The target is a bacterial KTSC domain-containing protein.

Target sequence (residues named without a prefix): MKRRPVSSSSLASVGYDEPTSTLEIEFTSGSVYQYFDVPAEVYSDLMSASCLGRFFSRRVRGRYRYLPL

Starting antibody Fv (heavy chain H:, light chain L:, each numbered sequentially): VH: QVQLQQSGPGLVKPSQTLSLTCGISGDSISRTNTLWNWLRQSPSRGLEWLGRTLYYYGWKNDYAVSMKSRITINPDTSRNQFSLQLNSVTPEDTAVYYCARIVVGSGKDHVDGFAVWGRGTLVTVSS VL: QSVLTQPPSASGTPGQRVTISCSGSSSNIEMTRVNWYQQVPGKPPKLLIYYNDKRPSGVSDRFSGSKSGTSASLAISGLQSEDEADYYCEAWDESLRAYVFGGGTKLTVL

Modelled complex:
């Protein structure tokens, strides 16, 4: 999945595949996770958030099934 | 019904290579969001995850750090199976070896856990 | 020295409720999901609870799971003799980049 760099202390890049509703996040640690069944609206809100790390913690972490890559 | 059929020798001499195969019926090894794993279990170490293979823009292998220098997991799409090679074995590698499948993501059987297991293969490492 | 810590044994009488704890860390249980497995002698583990508190098809509602902080718990209500088995917790550990298991709890039904 193609990811775009982001400005955040905890997230390094973010990608989204709308046909599969899959969010992919590279963390600043270098780890990559896929999150499944993520609505496009959640991706859009994440990319528009003033603090991507806080949005991730509140709206993504623990809310979606995931795969550590 | 998905079944995993393990095969391989049950006795291996120290310093040799342990080789096991896991055949898949009722599913495809190339299935997306699917992880094909090797684990082992012994009285002294309990359950240990050894590594996995998955398809994500090509085959990816992840191995437990303790095993990285000795382990290889190979998918074989033409035979719908995957293998384990563990080099330079010692008696501490004696265990019951399991293959197991995880399916993640959306879908009614996607439980993100080791839900399908082979029956296990006891491998004894002894002279 | 399993990464996740479980009591080595637990016991109860038929009809009782028994809990089995699983203690981990910020690198595993706190940030990821916990699964539980039941194993009878001579058979592979069977997935009992996934994603902290969910039951696969065919697993009795007498089994329940929970997670709080760095710890997880498996509860078995209405204990039956068939519940006598070994029980393992499992999580992903981000520091080790591995699935990690507890040492197992041998449940005896008295």
């Amino acid at each position: 999945m193609k990811r775009r760099p982001v400005s955040s202390s905890s997230l390094a890049s973010v990608g989204y595949d709308e046909p599969t509703s899959t969010l992919e996040i590279e963390f600043t640690s270098g780890s990559v996770y896929q999150y499944f069944d993520v609505p496009a609206e959640v991706y859009s809100d994440l990319m528009s958030a003033s603090c991507l790390g806080r949005f991730f913690s509140r709206r993504v972490r623990g809310r979606y099934r995931y795969l550590p890559l | 019904q998905v079944q995993l059929q393990q095969s391989g020798p049950g006795l291996v001499k120290p310093s040799q290579t342990l080789s096991l195969t896991c055949g898949i019926s009722g599913d495809s090894i190339s299935r997306t969001n699917t992880l094909w794993n090797w684990l082992r279990q012994s009285p002294s170490r309990g359950l240990e995850w050894l590594g996995r293979t998955l398809y994500y823009y090509g085959w990816k292998n992840d191995y437990a750090v303790s095993m990285k220098s000795r382990i290889t997991i190979n998918p074989d799409t033409s035979r719908n199976q995957f293998s384990l090679q563990l080099n330079s074995v010692t008696p501490e590698d004696t265990a019951v070896y399991y293959c197991a499948r995880i399916v993640v993501g959306s879908g009614k059987d996607h439980v993100d856990g080791f839900a399908v297991w082979g029956r296990g293969t006891l491998v004894t490492v002894s002279s | 020295q399993s990464v996740l810590t479980q009591p080595p044994s637990a016991s109860g009488t038929p009809g009782q409720r028994v809990t089995i704890s699983c203690s981990g860390s910020s690198s595993n249980i706190e940030m990821t999901r916990v699964n539980w497995y039941q194993q009878v002698p001579g058979k592979p583990p069977k997935l009992l609870i996934y994603y902290n508190d969910k039951r696969p098809s065919g697993v009795s509602d007498r089994f329940s799971g929970s997670k709080s902080g760095t710890s997880a718990s498996l509860a078995i209500s209405g204990l039956q003799s068939e519940d006598e088995a070994d029980y393992y917790c499992e999580a992903w550990d981000e520091s080790l980049r591995a699935y990690v298991f507890g040492g197992g709890t041998k449940l005896t039904v008295l």

All structures and binding changes here are computed predictions, not measurements.

Should L:Met31Gly be avoided?

Not necessarily; it is predicted to be neutral. The methionine in CDR-L1 has no consistent target contact and glycine only grazes Arg61, so the side chain seems dispensable. The starting antibody remains the working design.

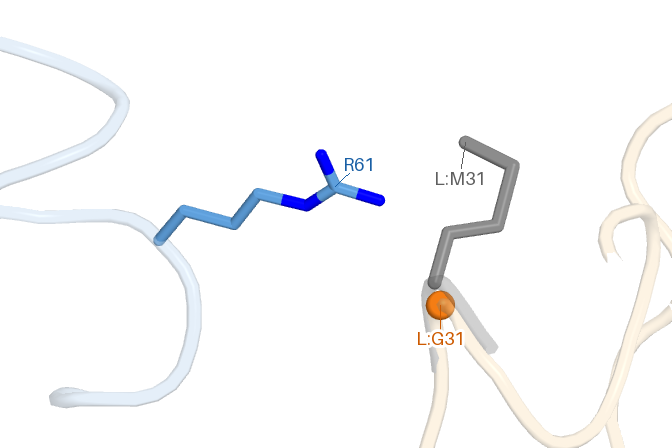
L:Met31Gly near Arg61, with the old side chain gray, the new residue orange and the target blue. Each close-up shows one of several predicted models, with close polar atoms joined by dashes; the text counts only contacts that most of the models share.

Does H:His110Trp make this antibody a better binder?

No, predicted binding is about the same, and the change is not kept. Both residues hydrogen-bond to Arg65 through the CDR-H3 backbone, which probably explains why a larger ring adds nothing.

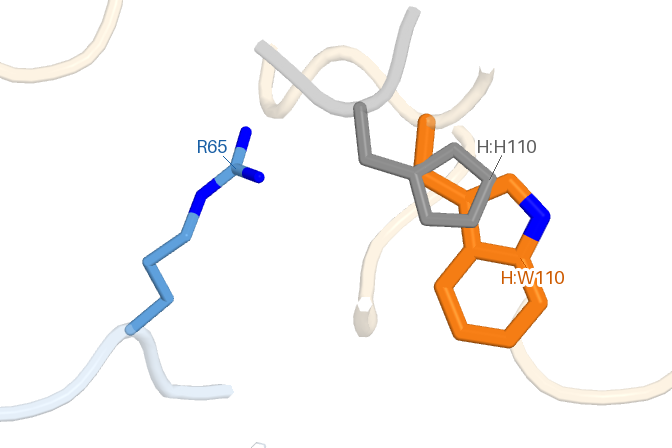
H:His110Trp beside target Arg65.

Could H:Arg52Glu with H:Tyr57Ile weaken the interaction?

Yes, it is expected to weaken it greatly, and the pair is dropped. In CDR-H2, H:Arg52 hydrogen-bonds to the Pro68 backbone, while H:Tyr57 rests against Met1 and bonds to its backbone. The mutant cannot be placed reliably on the target, so its contacts are unknown, and neither change can be blamed alone.

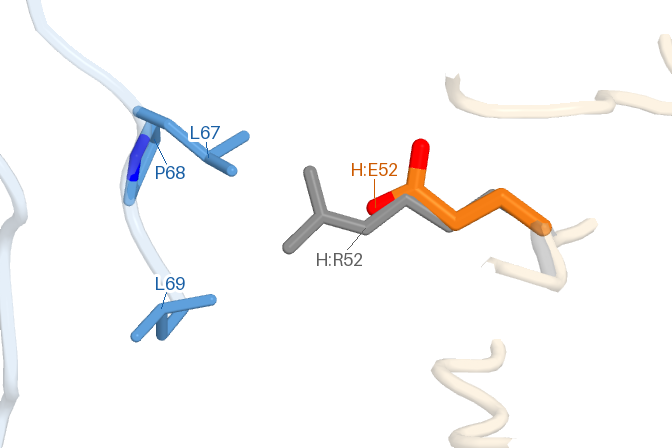
H:Arg52Glu superimposed on the earlier design's pose, with target Leu67, Pro68 and Leu69.

Can you tell me whether H:Asp112Val affects binding?

It seems to: predicted binding weakens, so aspartate stays. This CDR-H3 residue only brushes Tyr66, and valine makes similarly faint contact with Phe36, Tyr66 and Leu67. These contacts do not explain the loss, though the negative charge may matter.

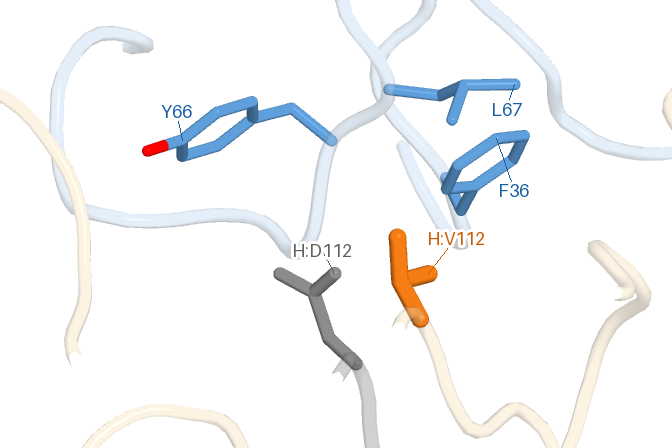
H:Asp112Val among target Phe36, Tyr66 and Leu67.

If I order H:Asn33Arg, should I expect better or worse binding than from the working design?

Better; predicted binding improves. Asparagine in CDR-H1 scarcely reaches Gln34 and Phe36, whereas arginine lies against Phe36 and hydrogen-bonds to Thr22 and the Thr20 backbone. Its length and polar tip probably let it use both the ring and the polar groups. Elsewhere, the H:Gly105 backbone bonds to Arg65 and H:Ser106 settles against Asp37. This mutant becomes the working design.

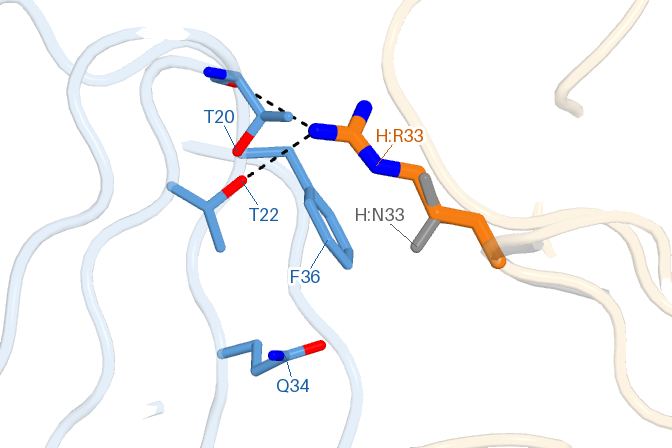
H:Asn33Arg with target Thr20, Thr22, Gln34 and Phe36.

How does predicted affinity respond to L:Met31Gly in this background?

It holds steady, and methionine stays. A faint contact with Tyr66 gives way to one with Arg61. Neighboring L:Thr32 gains packing against Tyr66 while H:Ser106 loses its packing against Asp37, with no evident net effect.

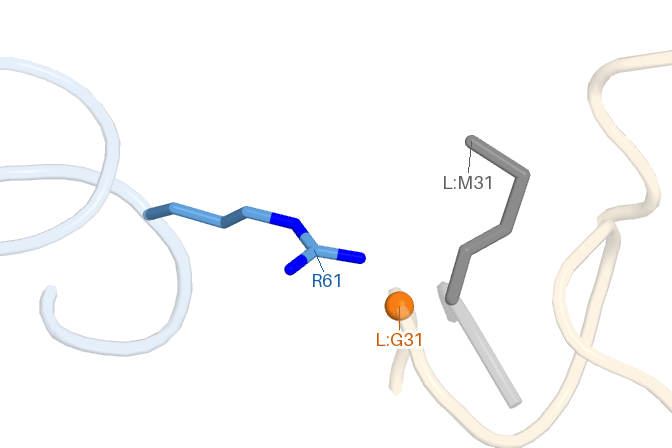
L:Met31Gly near target Arg61.

Should H:Leu35Arg with L:Tyr51Asn be avoided?

Yes, predicted binding drops sharply, and neither is kept. H:Leu35 in CDR-H1 sits against Leu67, but arginine only skims Gln34, Pro68 and Leu69. In CDR-L2, asparagine preserves the tyrosine's contact with Arg65 but loses its packing and hydrogen bond with Tyr66. H:Arg33 also lets go of Thr22 and Phe36, and new polar contacts from H:Ser106 and H:Asp112 do not compensate. Lost nonpolar packing is a plausible cause, though the changes cannot be separated.

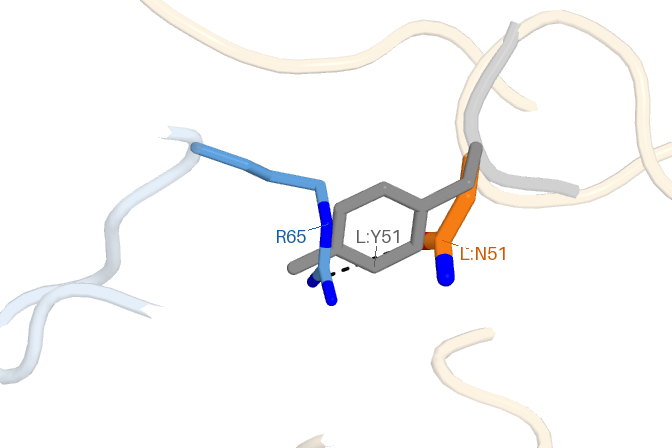
L:Tyr51Asn beside target Arg65, with the old binder superimposed on the new pose.

Does L:Arg33Phe make this antibody a better binder?

No, it is predicted to be no different, so arginine stays. Phenylalanine keeps this CDR-L1 position's backbone hydrogen bond to Tyr66 and adds packing against Gly62, Tyr64 and Tyr66, while H:Asp112 gains a salt bridge to Arg65. Why these additions bring no benefit is unclear.

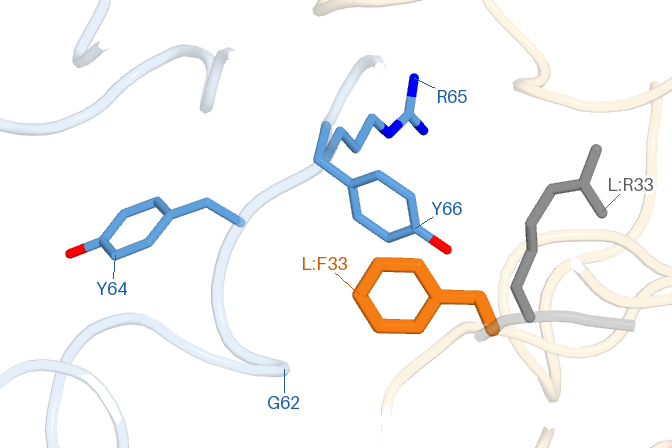
L:Arg33Phe with target Gly62, Tyr64, Arg65 and Tyr66.

Could H:Tyr57Glu weaken the interaction?

Unlikely; it is predicted to strengthen it, and it joins the working design. Glutamate keeps the hydrogen bond to the Met1 backbone but gives up the ring's packing. The contacts alone do not explain the gain, although an acid may suit the positively charged start of the target chain.

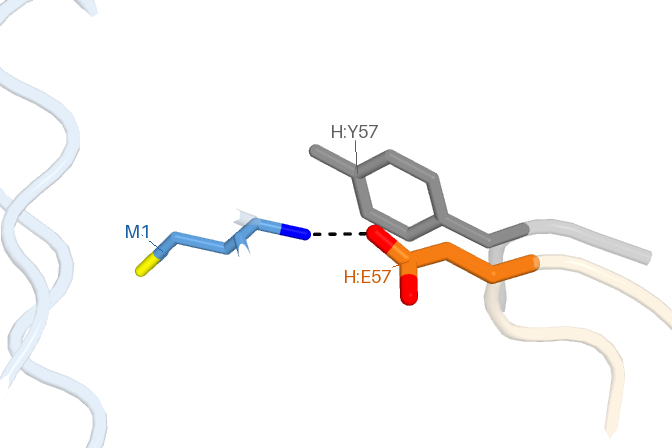
H:Tyr57Glu beside target Met1.

Can you tell me whether L:Arg33Val with L:Tyr51Gln affects binding?

It seems to: modelled binding weakens, and the pair is set aside. Valine leans on Tyr66 but lacks the arginine's backbone hydrogen bond to it. Glutamine still lies against Arg65 but loses the tyrosine's bond to the Tyr64 backbone. Together, these losses may outweigh the salt bridge and packing that H:Asp112 gains with Arg65.

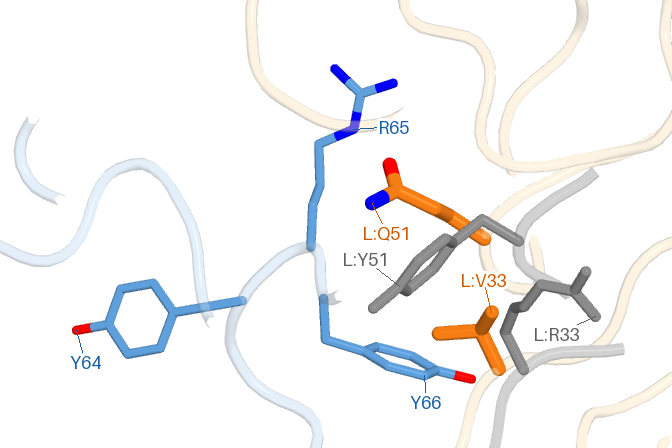
L:Tyr51Gln and L:Arg33Val with target Tyr64, Arg65 and Tyr66.

If I order H:Arg52Asp, should I expect better or worse binding than from the working design?

Much worse; predicted binding falls steeply, so arginine stays. The short aspartate cannot donate a hydrogen bond to the Pro68 backbone and finds no lasting partner. Despite some new contacts elsewhere, the bonds from H:Ser106 to Asp37, L:Arg33 to Tyr66 and L:Glu94 to Ser31 also disappear, suggesting that H:Arg52 helps position both chains.

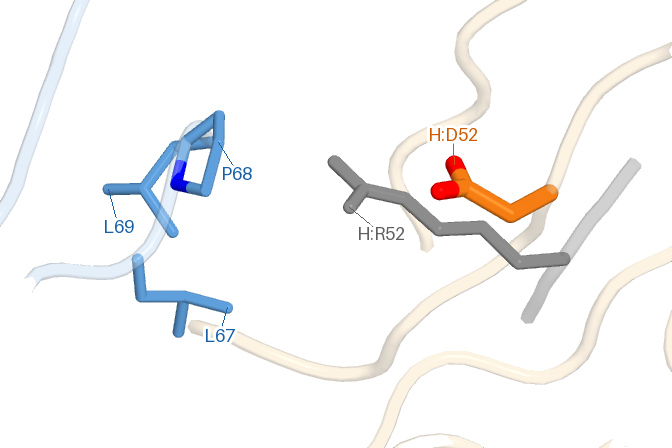
H:Arg52Asp with target Leu67, Pro68 and Leu69.

How does predicted affinity respond to H:Glu57Val with H:Asp112Ser?

It falls, and both acids are retained. Valine loses the bond to the Met1 backbone, and serine lacks even the aspartate's slight contact with Tyr66. The bonds from H:Tyr56 to Gln34 and H:Gly105 to Arg65 go too. Either change could be responsible, since earlier mutants favor an acid at each position.

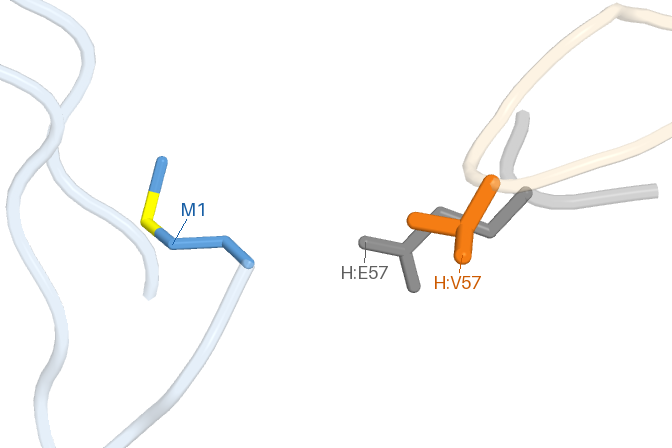
H:Glu57Val beside target Met1.

Should L:Arg97Phe be avoided?

Not necessarily; the prediction is neutral, though the change is not kept. In CDR-L3, a hydrogen bond to the Leu69 backbone is traded for packing against Tyr33, Pro68 and Leu69. L:Glu94 gains a salt bridge to Arg61 but loses its bonds to Ser31 and Tyr33, and L:Arg33 loses its bond to Tyr66. The gains and losses appear to cancel.

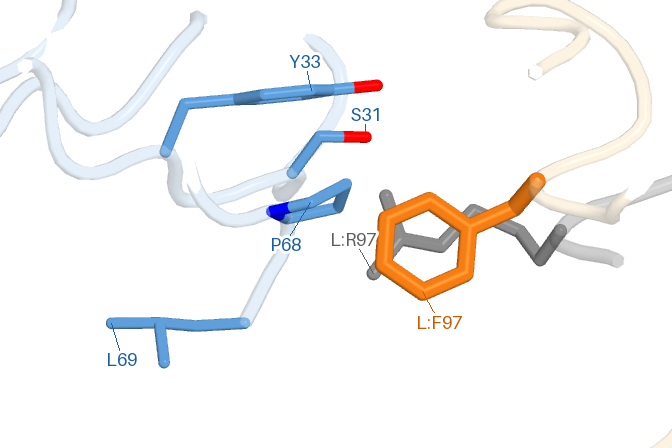
L:Arg97Phe with target Ser31, Tyr33, Pro68 and Leu69.

Does H:Tyr56Arg with L:Arg97Tyr make this antibody a better binder?

No, it is predicted to make a far worse one, and both are dropped. H:Tyr56 in CDR-H2 hydrogen-bonds to Glu24, Gln34 and the Met1 backbone while nestling against Glu24, Gln34 and Leu69. Arginine keeps the Leu69 contact and forms a salt bridge with Glu24, but loses Met1 and Gln34 and puts a positive charge near Arg3. L:Tyr97 keeps the bond to the Leu69 backbone and adds packing, although L:Glu94 loses its bond to Ser31. The heavy-chain change looks the likelier cause, but it is not tested alone.

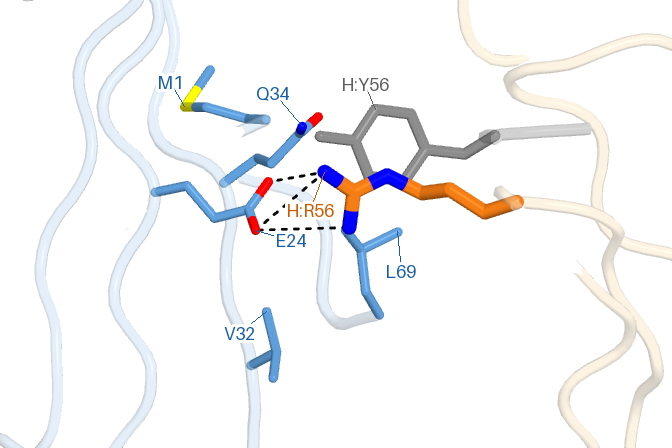
H:Tyr56Arg with target Met1, Glu24, Val32, Gln34 and Leu69.

Could L:Met31Gly weaken the interaction now that H:Glu57 is present?

Unlikely; predicted binding stays similar, and the working design is unchanged. Methionine has no stable partner and glycine merely brushes Tyr66, again suggesting a peripheral position.

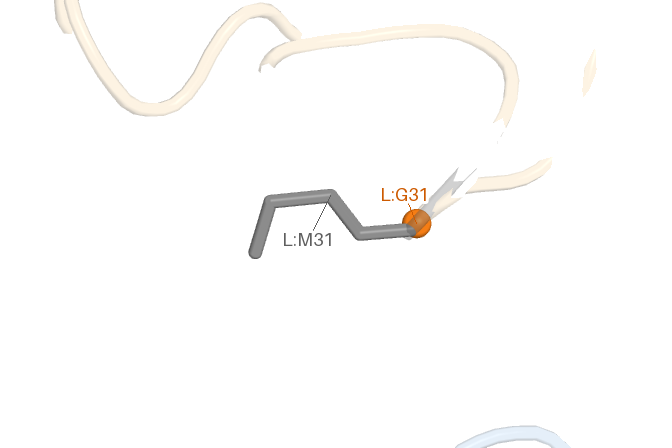
L:Met31Gly, with no target residue near enough to be drawn.

Can you tell me whether H:Leu35Thr with L:Arg33Ser affects binding?

It seems to: predicted binding improves, and both are kept. Threonine gives up most of the leucine's contact with Leu67. Serine retains the backbone bond to Tyr66 and adds side-chain hydrogen bonding and packing there. H:Val104 and H:Asp112 close in on Arg65 and H:Arg33 regains its bond to the Thr20 backbone, while H:Ser106 loses its bond to Asp37. Smaller side chains may let the loops sit closer, but neither change can take sole credit.

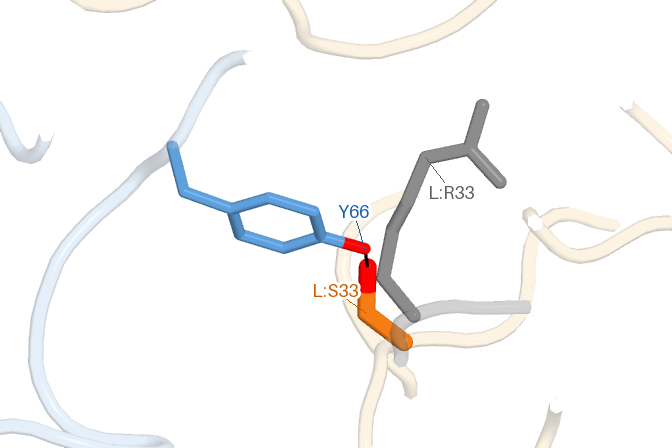
L:Arg33Ser beside target Tyr66.

Which design comes out best overall?

It carries H:Asn33Arg, H:Leu35Thr, H:Tyr57Glu and L:Arg33Ser. Its interface is modelled with confidence, and it is predicted to bind far better than the starting antibody.

Final sequence: VH: QVQLQQSGPGLVKPSQTLSLTCGISGDSISRTRTTWNWLRQSPSRGLEWLGRTLYYEGWKNDYAVSMKSRITINPDTSRNQFSLQLNSVTPEDTAVYYCARIVVGSGKDHVDGFAVWGRGTLVTVSS VL: QSVLTQPPSASGTPGQRVTISCSGSSSNIEMTSVNWYQQVPGKPPKLLIYYNDKRPSGVSDRFSGSKSGTSASLAISGLQSEDEADYYCEAWDESLRAYVFGGGTKLTVL

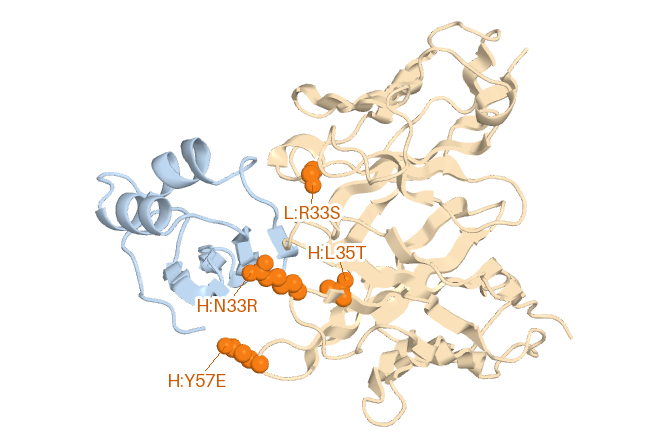
The final complex, with the target pale blue, the binder pale orange and the changed side chains as orange spheres.

What does this target want from a binder?

The predictions favor hydrogen bonds to the target's exposed backbone, backed by packing along Tyr64 to Leu69. On the heavy chain, they favor long hydrogen-bond donors in H:Arg52, facing Pro68, and H:Arg33, reaching Thr20, Thr22 and Phe36. They also favor the hydroxyl-bearing ring of H:Tyr56 at Glu24 and Gln34, and acids in H:Glu57 by Met1 and H:Asp112, which forms a salt bridge with Arg65 in the final model. Nonpolar H:Val104 lies against Phe36, Arg65 and Tyr66.

On the light chain, they favor small, polar L:Ser33 at Tyr66, paired with H:Thr35, and aromatic L:Tyr51 along Tyr64 to Tyr66. L:Trp92 and L:Glu94 hydrogen-bond to Tyr33, though neither is varied. L:Met31, H:His110 and L:Arg97 tolerate the single changes tried.

The predictions argue against an acid in place of H:Arg52 and valine in place of H:Asp112. Replacing H:Tyr56 or L:Tyr51, or putting arginine at H:35, also looks unfavorable, though that evidence comes only from paired changes. Adding aromatic bulk alone brings no predicted gain at the positions tried.